# Fitting a nanobody to a Fis family transcriptional regulator

A protein surface that mixes charged and nonpolar groups poses a chemical problem: a binder gains by covering the nonpolar patches, but must compensate any charge that it strips of water. The site studied here, on a Fis family transcriptional regulator from Alteromonadaceae, presented such a mixture along a helix and a neighbouring strand.

Target sequence: MSEKKLIEALTAVCEWAKSESVGFEWLTHEGHWRRPEIIAVFKTEKQKSGALSTNWNQAFEHELDNVCSELKVHIKRVCYDSEQACSAQSNGNWERHLKRRAFH

Starting nanobody: EVQLLESGGGEVQPGGSLRLSCAASGFTVSDYYMSWYRQAPGKQREWVSTIQDEGPTFYAESVKGRFTISRDNAKNTLYLQMSSLRAEDTAVYYCAKVDIEDWYIIRVSYSWGQGTLVTVKP

Modelled complex:
Amino acid sequence: MSEKKLIEALTAVCEWAKSESVGFEWLTHEGHWRRPEIIAVFKTEKQKSGALSTNWNQAFEHELDNVCSELKVHIKRVCYDSEQACSAQSNGNWERHLKRRAFH
Amino acid sequence: EVQLLESGGGEVQPGGSLRLSCAASGFTVSDYYMSWYRQAPGKQREWVSTIQDEGPTFYAESVKGRFTISRDNAKNTLYLQMSSLRAEDTAVYYCAKVDIEDWYIIRVSYSWGQGTLVTVKP
């Protein structure tokens, strides 16, 4: 089992999530690939808040569970963020932005 | 130079079957993720299925167990075998070549075919 298999599965979730047209743009994973933290990124805070207010995050996490179950990957947590927040809080530097979230 | 040409659409009764084809040129189908999408009148384009370069297949929940994605590398052609068709499967079906821009930031983009119409009579 390899990290490439996780990336393949996450790519399928990314295709689904983009087709939902809720403002989702991309995702990344952090930490150990067998117990990753998933960060789903929206374009704006308004789009993120709108998707969460309709419980879209439950659908997204369901899709993640569907693709990860056969890989023996246990998602540690799923976090939601936006390009807008990264720009405002971290000057668009995602490496710094994600490190700040991990310490909080 | 990338071209995708869908065919195989048509009218079918509920419970029926169809096989869609997508002839590709300008690239090798087996080197890329390839997807089927569909768009019903008045709705957004919806992901249906993906076959990845090394063979893994993925399906939207609404079609799982009824549709099968496959490819024929010798013919450079992608297929969608549809069975147990329902009225809600009525849509224009699009073939897509999927490009992935990064390994850690997973962002996808698409090259689209022109679509083929599938109509499931009520």

Every structure and binding outcome below was computed, and none was measured. Residues are numbered sequentially along each chain, without an antibody numbering scheme.

In the starting model, the nanobody's binding loops (CDR1, CDR2 and CDR3) and part of its framework met the target helix, while CDR3 also ran along the strand. Each mutant carried one replacement in the binder and was compared with the template, meaning the best design up to that point.

## 1. Glutamine 52 to serine

Our model suggested that changing glutamine 52 to serine, in CDR2, greatly enhanced recognition of the target. Glutamine had hydrogen-bonded to the backbone of target Glu8, whereas serine bonded to its side chain and still rested against it. Elsewhere, binder Tyr33 gained contact with target Glu8, binder Trp47 with target Ala12, and binder Asp53 formed a salt bridge with target Lys4. The shorter side chain probably let the nanobody settle closer to the helix. This mutant became the template.

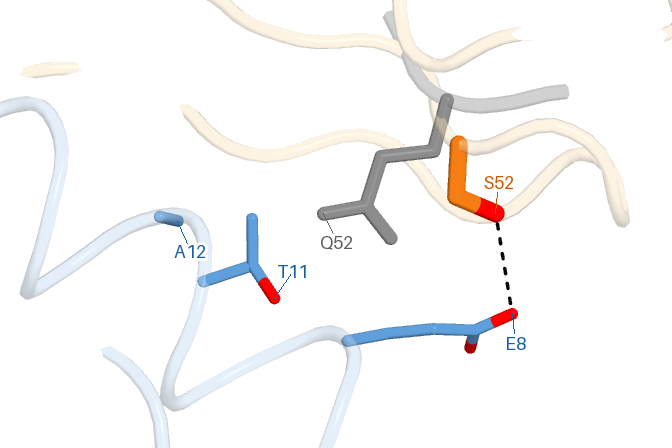
Glutamine 52 (gray, the old side chain) to serine (orange, the new one), with target Glu8, Thr11 and Ala12 in blue. Each close-up shows one of several predicted models, with close polar atoms joined by dashes; the text follows the consensus of the predictions, so the two can differ.

## 2. Tryptophan 103 to phenylalanine

Checked in silico, changing tryptophan 103 to phenylalanine looked neutral. Either ring at this CDR3 position lay against target Ile7, suggesting that the larger indole offered nothing extra. The template kept tryptophan.

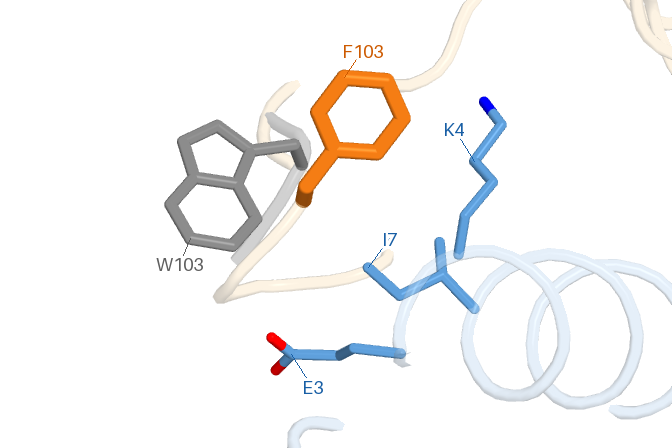
Tryptophan 103 to phenylalanine, with target Glu3, Lys4 and Ile7.

## 3. Tyrosine 104 to phenylalanine

According to the prediction, changing tyrosine 104 to phenylalanine made the binder no better or worse at holding the target. This CDR3 residue bonded to target Thr28 through its backbone, an interaction that survived removal of the hydroxyl. Binder Ile106 lost contact with target Ile7 at no evident cost. The template was unchanged.

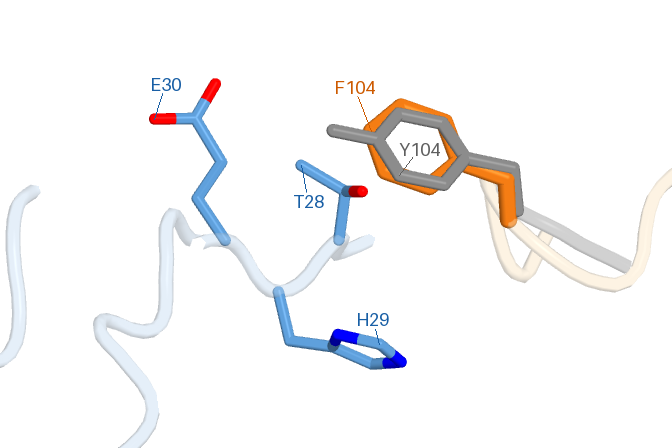
Tyrosine 104 to phenylalanine, with target Thr28, His29 and Glu30.

## 4. Isoleucine 106 to tyrosine

With isoleucine 106 changed to tyrosine, the modelled complex seemed far more loosely bound. This CDR3 isoleucine had nestled among target Ile7, Leu10, Thr11, Cys14 and Leu27, pairing its backbone with that of Leu27. Tyrosine retained all of this, reached target Thr28 and hydrogen-bonded to target His29, so the contacts alone did not explain the loss. The bulky, polar-tipped ring may have strained a pocket suited to an aliphatic group. Isoleucine stayed.

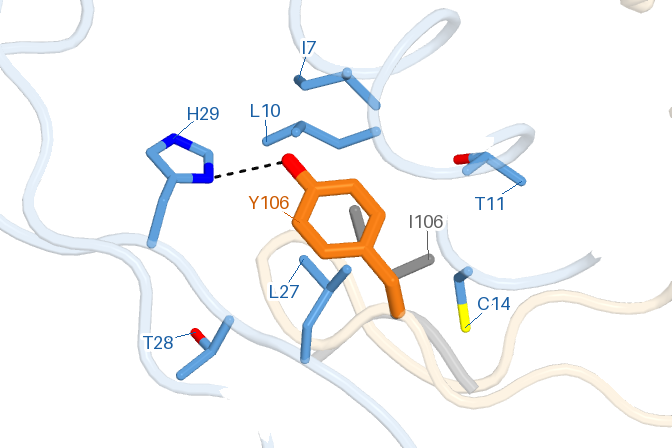
Isoleucine 106 to tyrosine, with target Ile7, Leu10, Thr11, Cys14, Leu27, Thr28 and His29.

## 5. Serine 35 to tyrosine

Changing serine 35 to tyrosine was a large predicted regression from the template. The CDR1 serine had hydrogen-bonded to target Glu15, but the mutant could not be placed reliably on the target. Tyrosine carries its hydroxyl much farther from the backbone, and its ring probably had no room. The replacement was dropped.

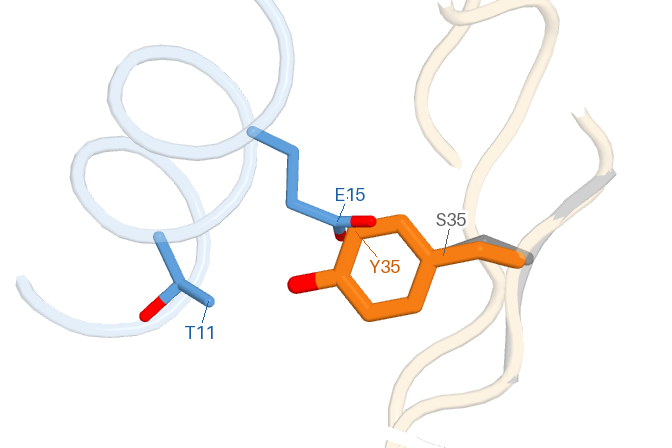
Serine 35 to tyrosine, overlaid on the template's pose, with target Thr11 and Glu15.

## 6. Valine 98 to lysine

Our model suggested that changing valine 98 to lysine severely hindered recognition. Valine, in CDR3, had pressed against target Glu15, and the mutant gave no trustworthy binding geometry. Although lysine can pair with glutamate, its long chain may not have fitted the space that compact valine filled. Valine was retained.

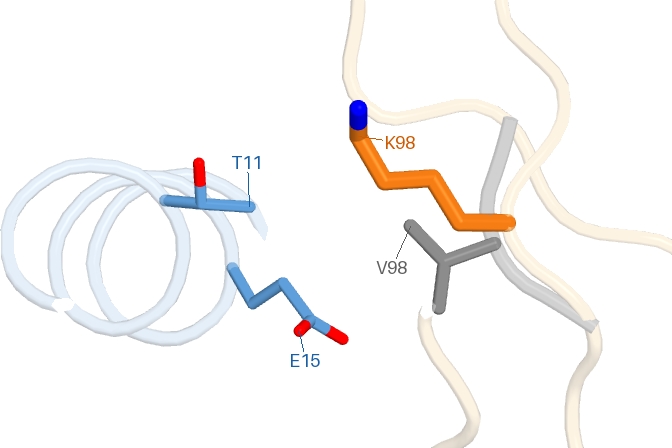
Valine 98 to lysine, overlaid on the template's pose, with target Thr11 and Glu15.

## 7. Tryptophan 103 to aspartate

Checked in silico, changing tryptophan 103 to aspartate looked like an upgrade. Aspartate preserved the contact with target Ile7 and added a hydrogen bond from its backbone to target His29. An aromatic ring was apparently unnecessary here, and the small acidic residue may have let CDR3 sit more favourably beside the strand. This mutant, which also carried Ser52, became the template.

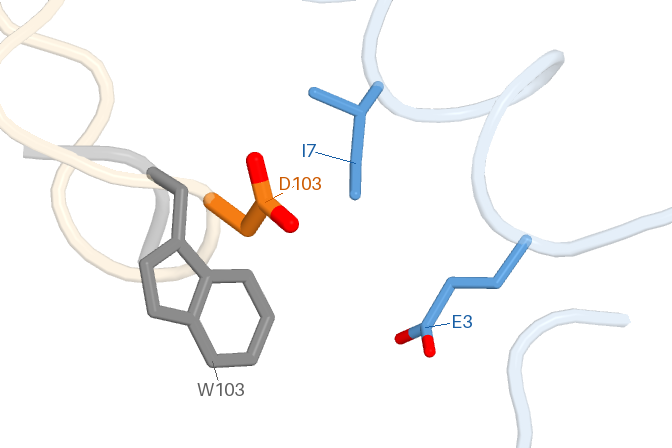
Tryptophan 103 to aspartate, with target Glu3 and Ile7.

## 8. Arginine 107 to isoleucine

According to the prediction, changing arginine 107 to isoleucine made the binder much worse at holding the target. Both side chains at this CDR3 position leaned on target Trp26, but only arginine formed a salt bridge with target Glu83. Losing that charge pair was the likely cause, and arginine was kept.

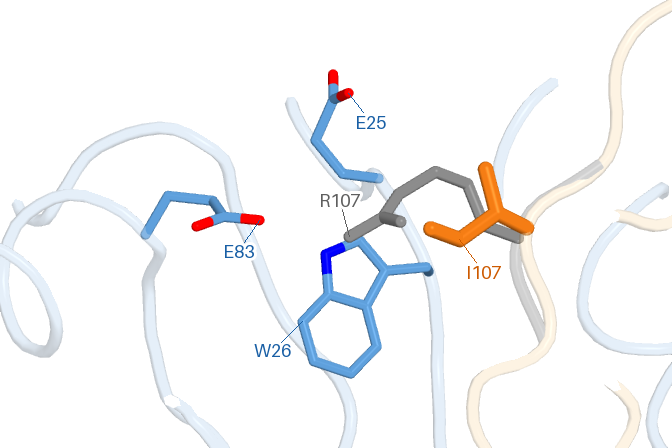
Arginine 107 to isoleucine, with target Glu25, Trp26 and Glu83.

## 9. Valine 108 to histidine

With valine 108 changed to histidine, the computed complex seemed much more loosely bound. This CDR3 valine had fitted against target Cys14 and Glu15 while its backbone hydrogen-bonded to target Lys18. The mutant's placement was uncertain, but the imidazole was plausibly too large or too polar for that space. The template stood.

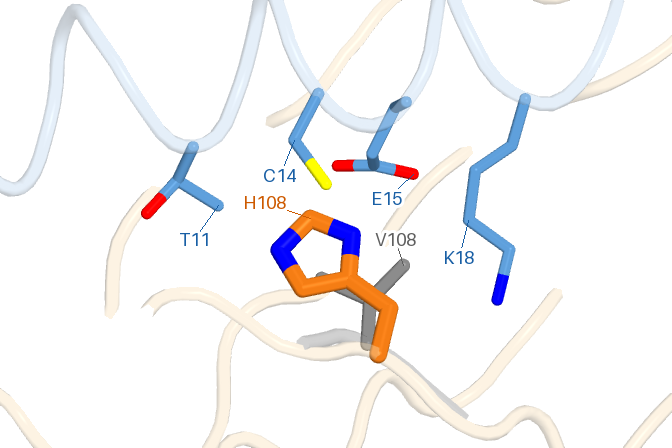
Valine 108 to histidine, with target Thr11, Cys14, Glu15 and Lys18.

## 10. Valine 108 to lysine

Changing valine 108 to lysine was a steep predicted regression from the template. No dependable arrangement emerged to replace valine's contacts. Any attraction to target Glu15 was perhaps outweighed by crowding, or by repulsion from target Lys18. The mutant was set aside.

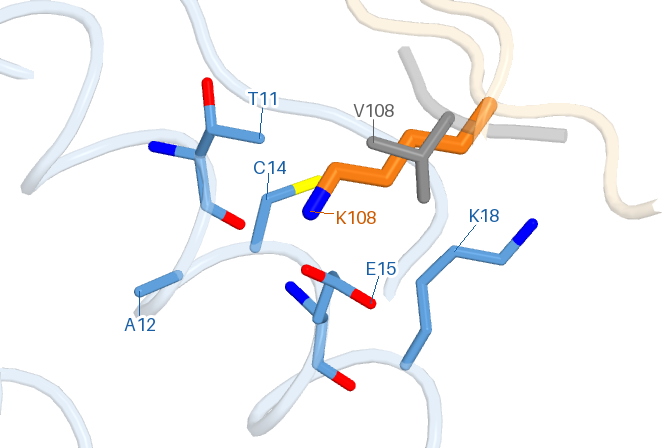
Valine 108 to lysine, overlaid on the template's pose, with target Thr11, Ala12, Cys14, Glu15 and Lys18.

## 11. Valine 108 to aspartate

Our model suggested that changing valine 108 to aspartate strongly hindered recognition. Again the complex could not be modelled with confidence. Aspartate is close to valine in size, so bulk alone could not account for all the results here. Taken together, they suggested a need for a nonpolar group against target Cys14, and valine remained.

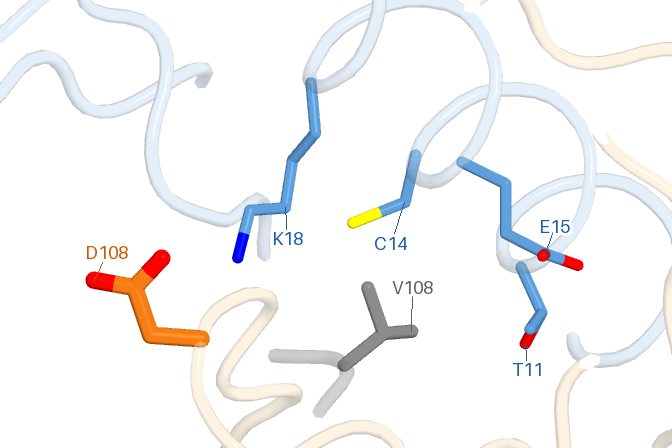
Valine 108 to aspartate, overlaid on the template's pose, with target Thr11, Cys14, Glu15 and Lys18.

## 12. Tyrosine 33 to phenylalanine

Checked in silico, changing tyrosine 33 to phenylalanine looked like an even trade. Both rings at this CDR1 position covered target Glu8 and Thr11, implying that the hydroxyl contributed little. The template kept tyrosine.

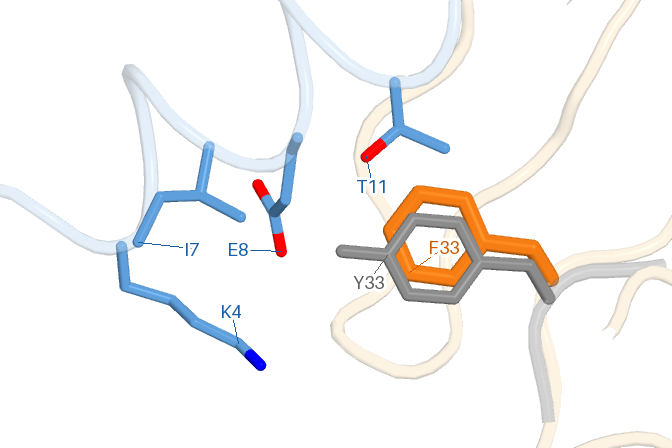
Tyrosine 33 to phenylalanine, with target Lys4, Ile7, Glu8 and Thr11.

## 13. Aspartate 103 to arginine

According to the prediction, changing aspartate 103 to arginine made the binder worse at holding the target. Arginine maintained the contact with target Ile7 and the backbone bond to target His29, and even added a salt bridge with target Glu3. These contacts did not explain the decline, and they cautioned against crediting aspartate's advantage to the His29 bond alone. Aspartate stayed.

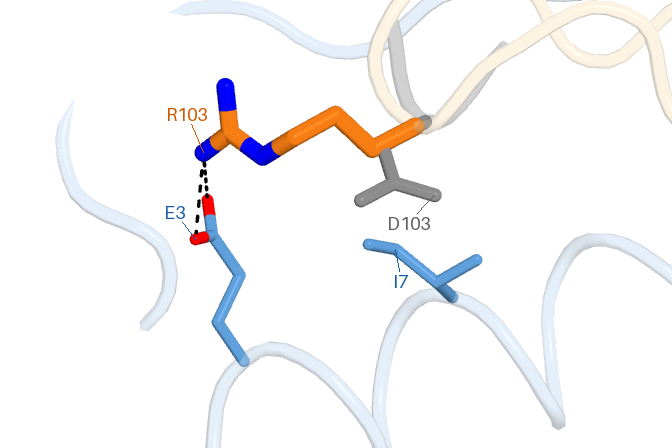
Aspartate 103 to arginine, with target Glu3 and Ile7.

## 14. Isoleucine 100 to aspartate

With isoleucine 100 changed to aspartate, the modelled complex seemed far more loosely bound. The CDR3 isoleucine had rested on target Thr11, whereas aspartate found no lasting partner on the target. A carboxylate partly shielded from water without compensation may have been the cost. The replacement was rejected.

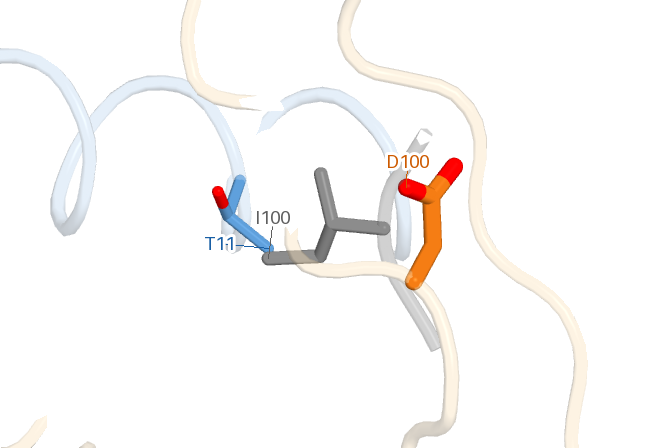
Isoleucine 100 to aspartate, with target Thr11.

## 15. Aspartate 53 to glutamate

Changing aspartate 53 to glutamate brought essentially no predicted change from the template. The longer CDR2 side chain kept the salt bridge with target Lys4 and no longer lay near the like charge of target Glu8. Binder Phe58 also reached target Val67, and binder Lys64 hydrogen-bonded to target Asn66. These additions yielded no net benefit, so aspartate remained.

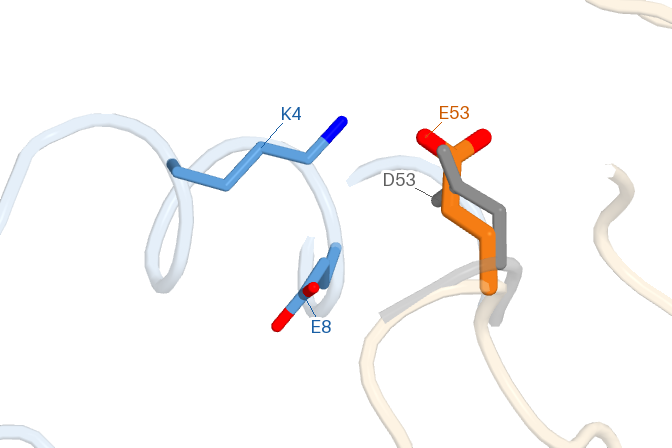
Aspartate 53 to glutamate, with target Lys4 and Glu8.

## 16. Aspartate 53 to asparagine

Our model suggested that changing aspartate 53 to asparagine did not appreciably affect recognition. The neutral amide made no persistent target contact, giving up both the attraction to target Lys4 and the repulsion from target Glu8. Binder Glu61 gained a hydrogen bond to target Asn66 but approached the like charge of target Glu63. The salt bridge thus appeared dispensable, and the template was unchanged.

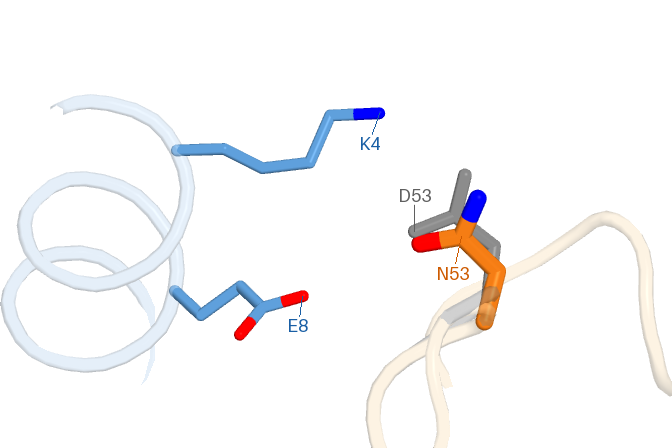
Aspartate 53 to asparagine, with target Lys4 and Glu8.

## 17. Isoleucine 100 to threonine

Changing isoleucine 100 to threonine left predicted binding about level with the template. Threonine only grazed target Thr11, where isoleucine had made firm contact. The penalty for aspartate at this position therefore probably arose more from its charge than from lost packing. Isoleucine was retained.

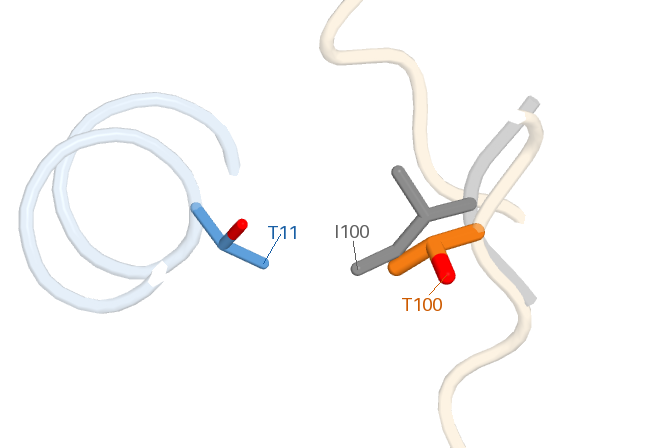
Isoleucine 100 to threonine, with target Thr11.

## What this target wants from a binder

The best design was mutant 7, combining glutamine 52 to serine with tryptophan 103 to aspartate. It was predicted to bind far better than the starting nanobody, and its interface was modelled with confidence.

Final sequence: EVQLLESGGGEVQPGGSLRLSCAASGFTVSDYYMSWYRQAPGKQREWVSTISDEGPTFYAESVKGRFTISRDNAKNTLYLQMSSLRAEDTAVYYCAKVDIEDDYIIRVSYSWGQGTLVTVKP

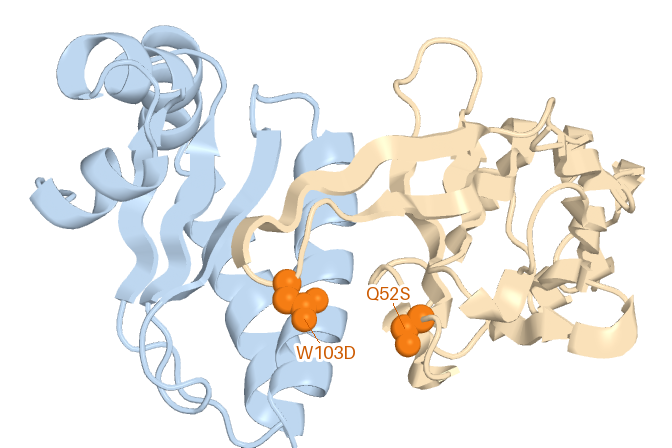
The final complex, with the target pale blue, the binder pale orange, and the changed side chains, Ser52 and Asp103, as orange spheres.

The predictions favoured an interface built around target Glu15 and the adjoining nonpolar patch. Binder Ser35, Tyr37 and Thr50 supplied hydrogen bonds to that glutamate, with compact valines at 98 and 108 beside it. Binder position 106 was best served by an aliphatic side chain between helix and strand, and 107 by a positive one reaching target Glu83. Small, polar serine was preferred at binder position 52, and aspartate was the best residue tried at 103.

The models tolerated phenylalanine at binder positions 33 and 104, glutamate or asparagine at 53, and threonine at 100. They argued against bulky tyrosine at 35 or 106, lysine at 98, aspartate at 100, arginine at 103, loss of the charge at 107, and histidine or charged residues at 108. Overall, they favoured side chains that matched the size and polarity of their surroundings over those that merely added contacts.